Mutating a minibinder against a diatom globin

The starting design is a 65-residue minibinder whose two helices lie against a mostly helical face of a globin domain-containing protein from Bacillariaceae.

Target sequence: MVANLSYDTVAKVVDSFEALRRIENYNEKAGVLIFKKFFSVEPRAIKVFSFGRSIDSYSEDLLRNRQVIEHGKHYVKMVDRAIDLLGPDIELLTEIFLELGKQHERFGVLPEFYPPMGQALLSALSELLGDKFTEPVRAAWVKCYQALADDMIRATQLKE

Starting binder: NKAEEFRRRLRILRRALFKVYYFIMILDDDDDDDDDEVKEKAWEIFDKLFDEIVEVSKEYKAALQ

Co-folded model of the target and the binder:
């Protein structure tokens, strides 16, 4: 559960995300990389989105697709705001993401999409942060993402 | 009291946030490109609501100190 994360884990996630924020156009750059990597690992997810119907293949064209760029930016903006709650208000963060998970299920986001999304997020952070994305920082992100994803998956399973 | 007021504000904001999110998801599920401007305005509203939720959380936590 995200409520069980240590201050050290949270600090590593927050500090590394601050480094990401300093990259010019970080929302767009990170967003495009995350979704490109996600669709590469989990191709079934493309069809959840209307833009997936207009894309002929999993190609380099994903980096230029306007709808992918815009969705990626909004995804990263949500992560950014989640980072703002991660230390000071973990309970509120959990409640928001439980509801977000329920909404995602209504629109075809499967529970098995969360692990590949986590892999895509970590891979994008590694690529953008380079040497700043050390193994301790990576481990902190794994713990944080896994805790949040587990909470979101549990919410979809308890709806009955 | 102050805690009850903050919880009420957060409840209103969260309800609005997820109503806007649902609306965006419906527009995204629609193949009609005419909705792009409406969808972007909806994202702006979503972003403002989320920012307000974060600010209310900060105010509440500061008031507990």
């Amino acid at each position: 559960m995200v409520a069980n994360l240590s201050y050290d884990t949270v600090a590593k996630v927050v500090d590394s995300f601050e480094a990401l924020r300093r990259i010019e156009n970080y929302n767009e750059k990170a967003g495009v990389l995350i979704f490109k990597k996600f669709f590469s690992v989990e191709p079934r997810a493309i069809k959840v989105f209307s833009f997936g119907r207009s894309i002929d293949s999993y190609s380099e064209d994903l980096l230029r697709n306007r709808q992918v760029i815009e969705h990626g930016k909004h995804y990263v903006k949500m992560v950014d705001r989640a980072i703002d709650l991660l230390g000071p208000d973990i309970e509120l963060l959990t409640e928001i993401f439980l509801e977000l998970g329920k909404q995602h299920e209504r629109f075809g986001v499967l529970p098995e999409f969360y692990p590949p999304m986590g892999q895509a997020l970590l891979s994008a952070l590694s690529e953008l942060l380079g040497d700043k994305f050390t193994e301790p920082v990576r481990a902190a992100w794994v713990k944080c993402y896994q805790a949040l994803a587990d909470d979101m998956i549990r919410a979809t399973q308890l709806k009955e | 009291n102050k805690a009850e007021e903050f919880r009420r504000r957060l409840r209103i904001l969260r309800r609005a946030l997820f109503k806007v999110y649902y609306f965006i998801m419906i527009l995204d599920d629609d193949d009609d490109d005419d909705d792009d401007e409406v969808k972007e305005k909806a994202w702006e509203i979503f972003d403002k609501l989320f920012d307000e939720i974060v600010e209310v959380s900060k105010e509440y936590k500061a008031a507990l100190q």

The first helix sets aromatic side chains against the target from Ile96 to Phe107. The second covers target Met78 and Leu85 and forms salt bridges with target Lys77, Arg81 and Asp89. Every complex here is a computed model, and every binding outcome a prediction rather than a measurement. Each variant is made from the parent sequence, the best design so far. Residues not marked as the target's are the binder's.

What happens with Y22F, D28E, D31Y and W43L? The original residues touch target Arg106 and Phe107, Ser50, Arg53, and His74 and Met78, respectively. The variant underperforms in silico. Glu28 sits near like-charged target Glu70, and the mutated positions lose target Arg106, Arg53 and Met78, any of which could hurt.

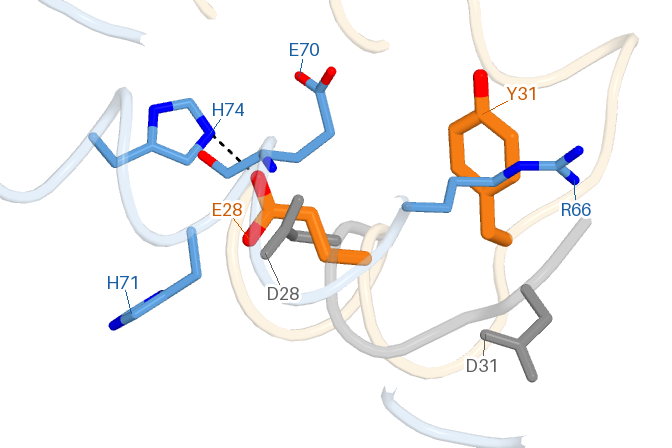
D28E and D31Y (old side chains gray, new orange) with target Arg66, Glu70, His71 and His74 (blue). Each close-up shows one of several predicted models, with close polar atoms joined by dashes; some don't hold up in repeat predictions, and the text doesn't count them.

How do F18W and W43I fare, given that Phe18 meets target Ile96, Glu99 and Leu100, and Trp43 target His74 and Met78? The modelled interaction gets weaker. Trp18 adds target Gln103, but Ile43 misses target Met78, perhaps for lack of size.

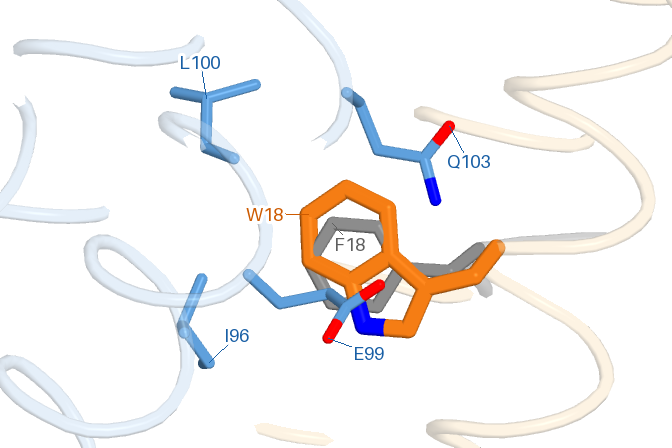
F18W with target Ile96, Glu99, Leu100 and Gln103.

What about F18Y, F46Y, F50Y and I53A, at positions covering target Leu100, Met78, Arg81 and Leu92, respectively? The prediction is essentially unchanged. Tyr50 hydrogen-bonds to the backbone of target Arg81, possibly offsetting packing lost at positions 18 and 53.

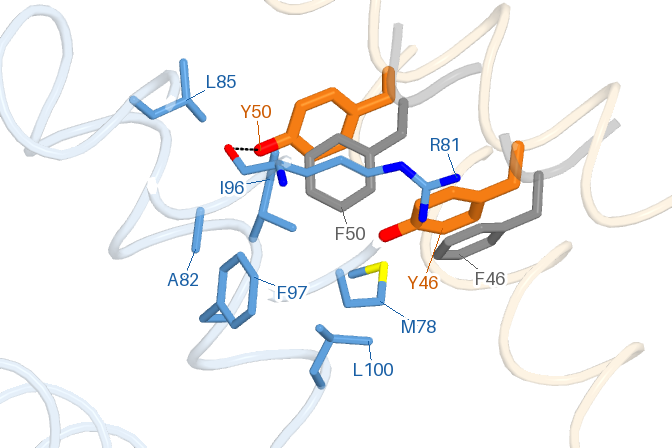
F50Y and F46Y with target Met78, Arg81 and Leu85.

What do F18A and Y21L do? Both original rings touch target Leu100, and Tyr21 hydrogen-bonds to target His104. The result is a predicted loss. Ala18 hardly reaches the target and Leu21 cannot make that bond, so either may be responsible.

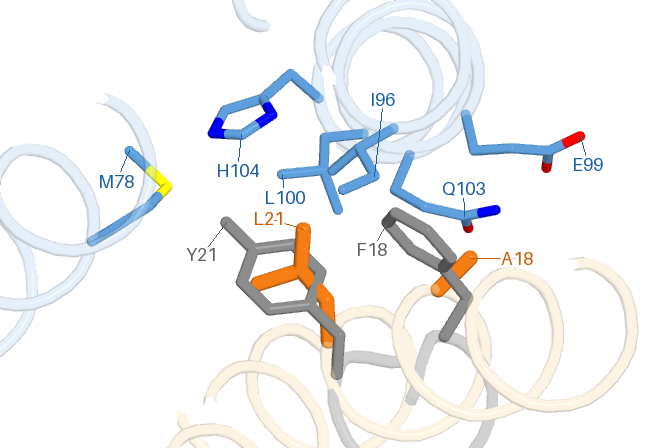
Y21L and F18A with target Leu100, Gln103 and His104.

Do D28I and D31N matter, where Asp28 bonds to target Ser50 and Asp31 pairs with target Arg53? The predicted effect is neutral. Ile28 keeps backbone bonding and adds target Phe49, which may balance the lost salt bridge.

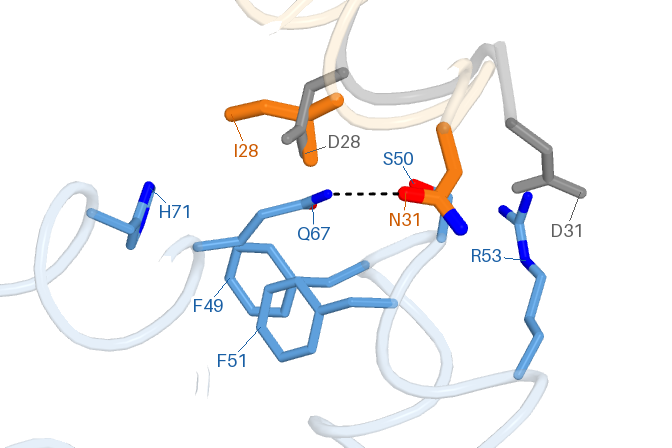
D28I and D31N with target Phe49, Ser50 and Arg53.

What follows from D29Q and D47E? Asp29 pairs with target Arg53, and Asp47 with target Lys77 and Arg81. This variant outperforms in silico and becomes the parent sequence. Gln29 rests against target Phe107, while Glu47 keeps target Lys77 and trades target Arg81 for a hydrogen bond to target His74. Longer reach may help at either site.

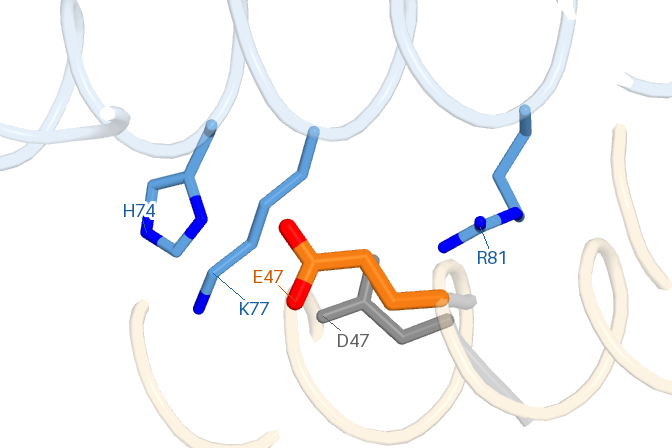
D47E with target His74, Lys77 and Arg81.

And R14K with Y60K, when Arg14 pairs with target Glu95 and Tyr60 has no lasting partner? The modelled interaction gets stronger, and both mutations are kept. Lys14 retains the salt bridge while lying against target Leu92 and Ile96, and Lys60 pairs with target Asp89. Both plausibly suit this acidic, partly nonpolar patch.

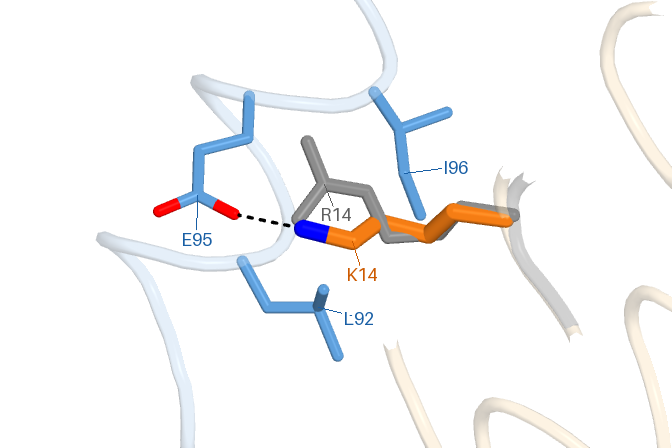
R14K with target Leu92, Glu95 and Ile96.

How does the complex respond to Y21L, Y22W, F50R and S57R? The outgoing residues contact target His104, Phe107, Arg81 and Asp89, respectively. The predicted loss is large, and the binder shifts. Arg57 gains salt bridges, but Leu21 loses target His104 and Arg50 brings positive charge beside target Arg81, both likely costs.

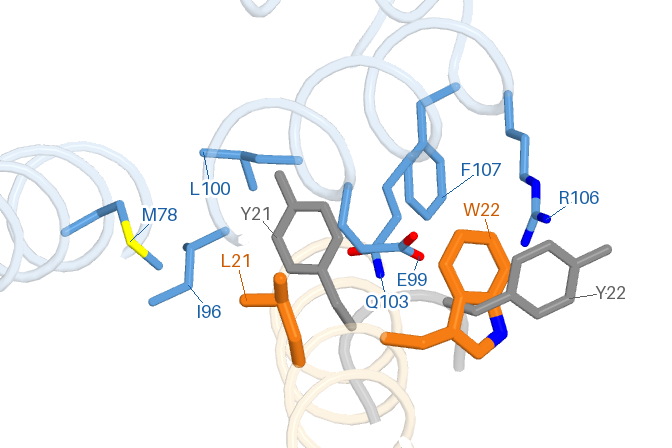
Y21L and Y22W with target Leu100, Gln103, Arg106 and Phe107.

What if K14E and F50L replace the lysine paired with target Glu95 and the ring against target Arg81 and Ile96? The prediction holds level. Glu14 faces a like charge and Leu50 settles against target Met78 and Arg81. The contacts do not explain why the charge reversal is tolerated.

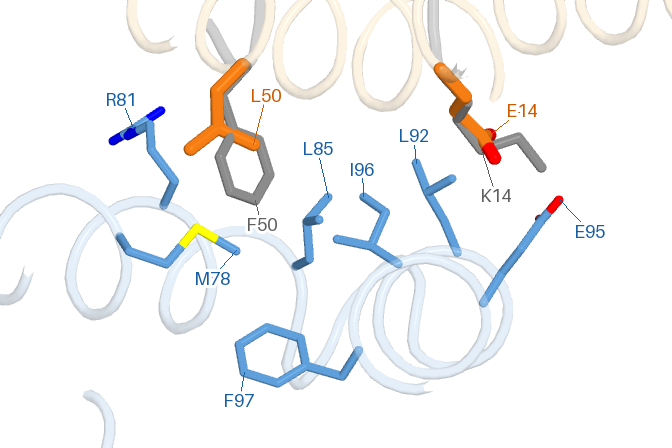
F50L and K14E with target Met78, Arg81 and Glu95.

Where do L10Y and Q29E lead, with Leu10 against target Leu92 and Gln29 against target Phe107? They are predicted to destabilize the complex. Both contacts survive and Tyr10 bonds to target Asp89, so the cause is unclear, though Tyr22 loses a backbone hydrogen bond with target Gln103.

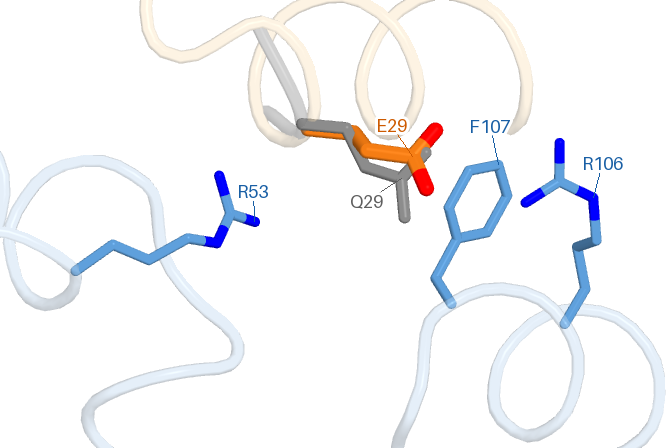
Q29E with target Arg53, Arg106 and Phe107.

What comes of M25W and F50S? Met25 touches target Phe107, and Phe50 target Arg81 and Ile96. The variant ties with the parent sequence in silico. Ser50 gives up most of its packing, but Trp25 holds its contact and Tyr21 gains target Met78 and Phe107, perhaps compensating.

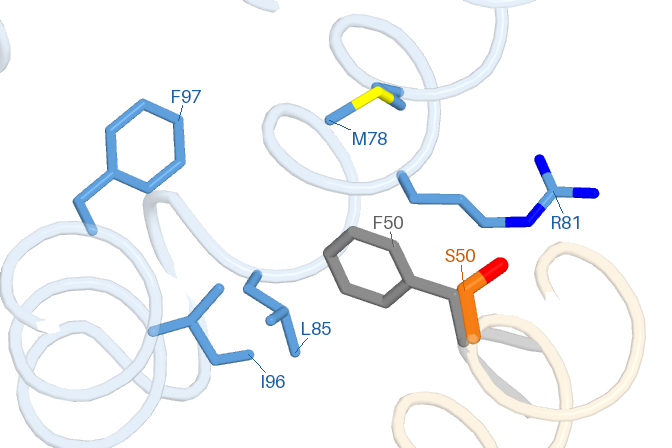
F50S with target Arg81, Leu85 and Ile96.

How about D28E, Q29R, D30N and D51I? The first three sites lie by target Ser50 or Phe107, and Asp51 pairs with target Arg81. Predicted binding stays about the same. Glu28 bonds to target His71, possibly making up for the lost salt bridge.

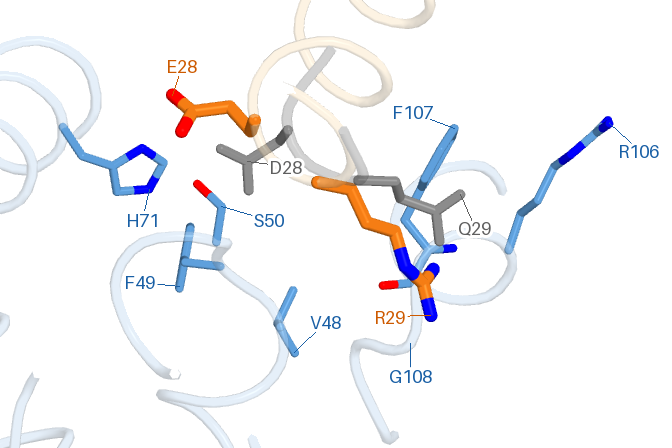
D28E and Q29R with target Ser50, His71 and Phe107.

Do D28S and Q29E change anything, where Asp28 meets target Phe49, Ser50 and Arg53, and Gln29 target Arg53 and Phe107? Neither gain nor loss is predicted. Glu29 keeps its contacts while Ser28 only grazes the target, suggesting that Asp28 is dispensable.

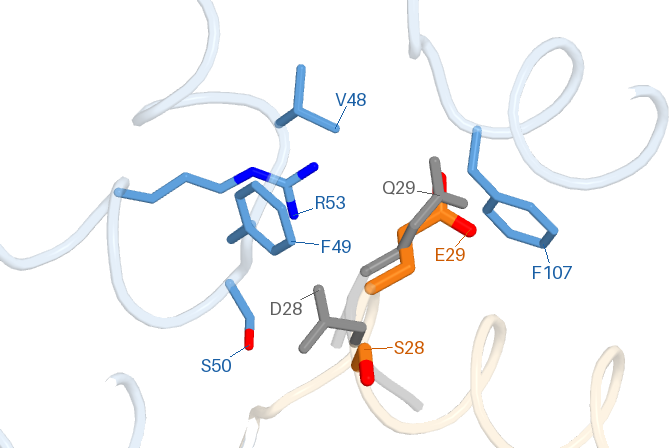
D28S and Q29E with target Ser50, Arg53 and Phe107.

What is the effect of Y22F and S57F? Tyr22 lies against target Gln103 and Phe107, and Ser57 hydrogen-bonds to target Asp89. The predicted effect is negative. Phe22 trades target Gln103 for target Arg106, and Phe57 reaches target Leu92 as Leu10 and Lys14 lose it, which may reflect crowding.

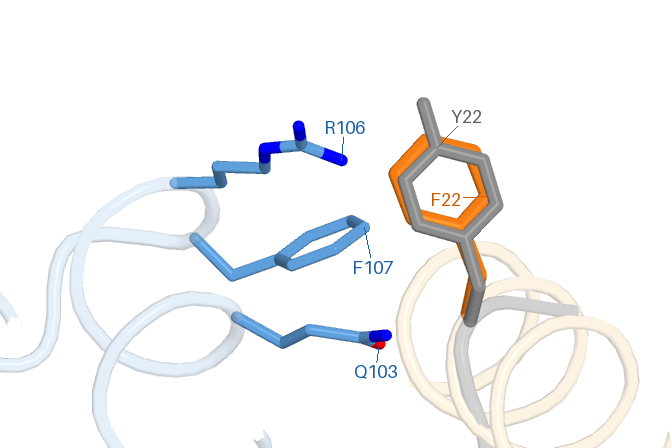
Y22F with target Gln103, Arg106 and Phe107.

How do K14N and D30E compare, when Lys14 engages target Leu92, Glu95 and Ile96, and Asp30 only brushes target Ser50? The variant underperforms in silico. Glu30 finds no partner and Asn14 loses both packing and salt bridge, although similar losses were tolerated with Glu14, leaving the reason uncertain.

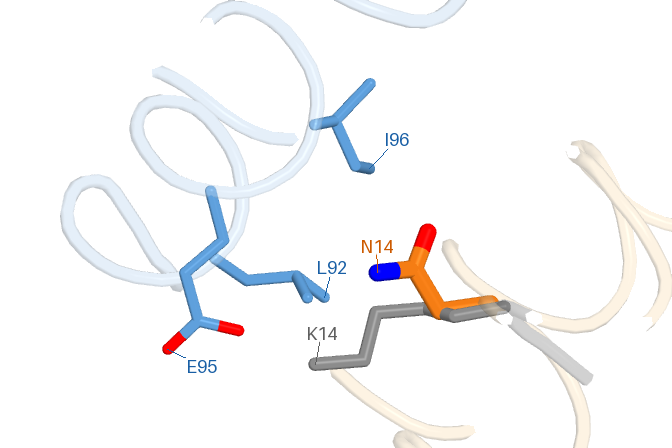
K14N with target Leu92, Glu95 and Ile96.

What of K14I, D33V, E40D and K61M? Lys14 pairs with target Glu95, Asp33 is free, Glu40 bonds to target His74, and Lys61 touches target Pro88. The modelled interaction holds steady. Ile14 leans on target Glu95 and Ile96, Met61 meets target Asp89, and Asp40 disengages. Packing may stand in for charge at position 14.

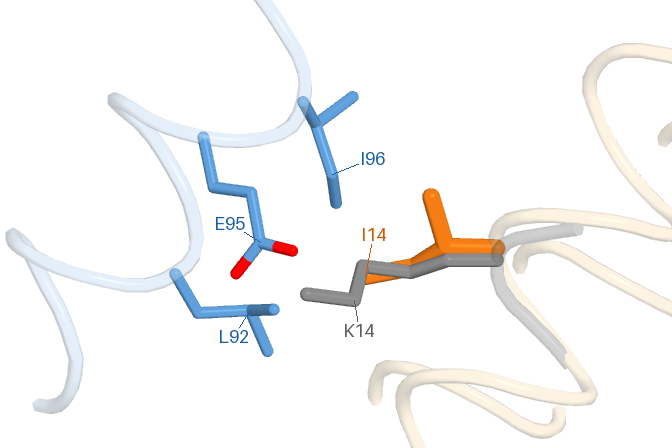
K14I with target Leu92, Glu95 and Ile96.

What do F18D, I26A, S57A and K61Y bring? Phe18 covers target Ile96, Glu99 and Leu100, while the others touch target Phe107, Asp89 and Pro88, respectively. They are predicted to stabilize the complex and join the parent sequence. Ala26 and Tyr61 keep their partners, Leu17 gains target Ile96, and Tyr22 regains target Arg106. With Asp18 beside like-charged target Glu99 and Ala57 scarcely in contact, the benefit may be indirect, and no single mutation can be credited.

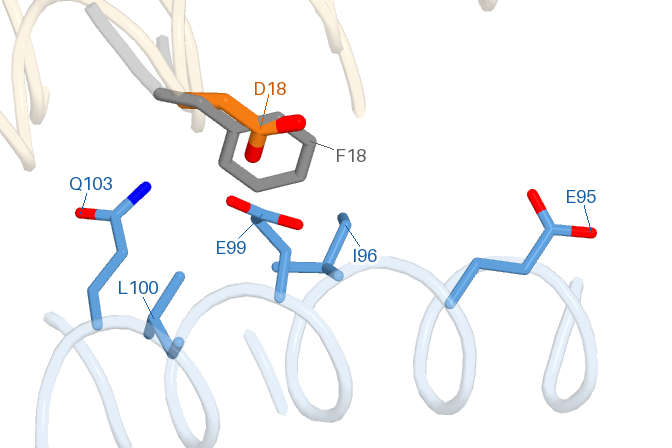
F18D with target Ile96, Glu99, Leu100 and Gln103.

How do D28I, E40V, W43T and A57I play out? Asp28 bonds to target Ser50, Glu40 and Trp43 share target His74, and Ala57 skims target Asp89. The predicted effect is strongly negative, and the binder cannot be placed reliably, so its new contacts are unknown. D28I was tolerated earlier, which casts suspicion on the other three.

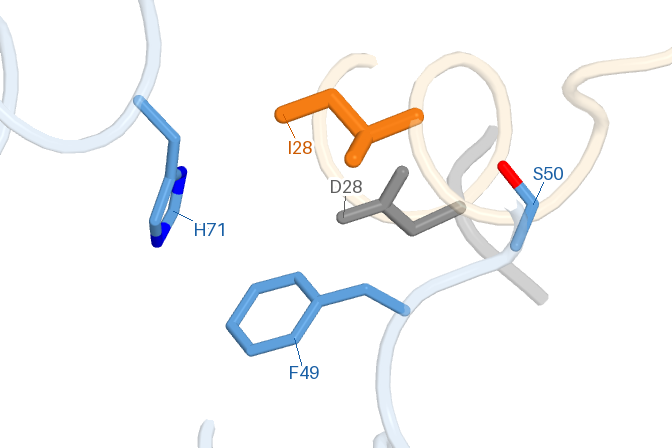
D28I with target Phe49, Ser50 and His71.

What results from K14R, D36G, E47D and F50L? The existing residues touch target Glu95 and Ile96, Gln67, His74 and Lys77, and Arg81, Leu85 and Ile96, respectively. The modelled interaction weakens. Arg14 pairs with target Glu95, but the mutated positions let go of target Gln67, Lys77, Leu85 and Ile96, which may together outweigh that bridge.

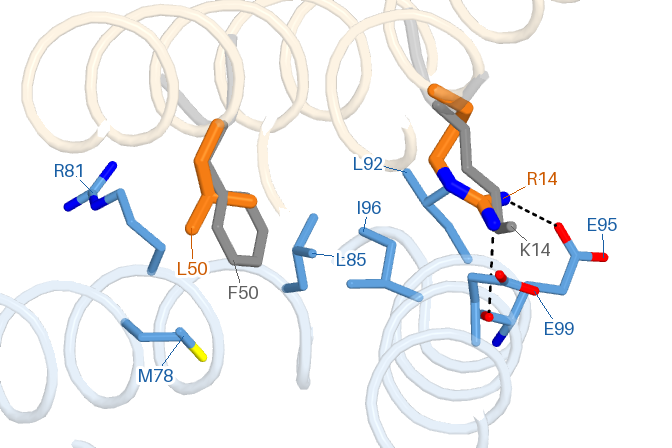
F50L and K14R with target Met78, Arg81, Leu92 and Glu95.

The best design overall carries R14K, F18D, I26A, D29Q, D47E, S57A, Y60K and K61Y. It far outperforms the starting design in silico, and its interface is modelled with confidence.

Final binder: NKAEEFRRRLRILKRALDKVYYFIMALDQDDDDDDDEVKEKAWEIFEKLFDEIVEVAKEKYAALQ

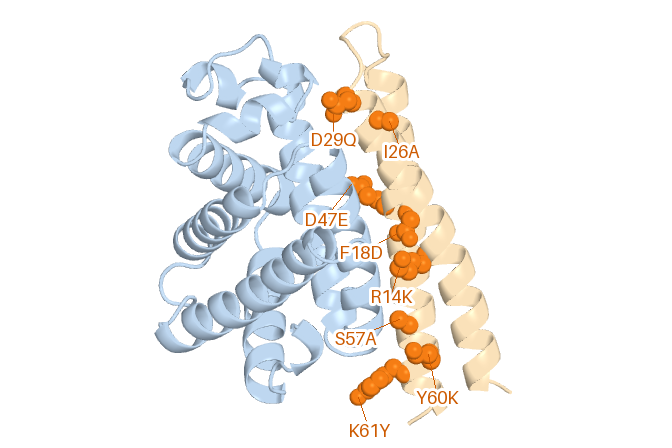
The final complex, with the target pale blue, the binder pale orange and mutated side chains as orange spheres.

The predictions favor an aromatic core: Tyr21 at target His104, Tyr22 at target Gln103 and Phe107, and Trp43 across target His74 and Met78. Every variant replacing one of these fares worse, though always alongside other mutations. Around that core they favor longer polar side chains at 29 and 47, a side chain at 14 that lies against target Ile96, and lysine at 60 facing target Asp89. Positions 28 and 50 accept varied side chains, and 18 need not be aromatic. The models argue against shrinking the core rings and, more tentatively, against bulk at 57 or positive charge at 50 beside target Arg81.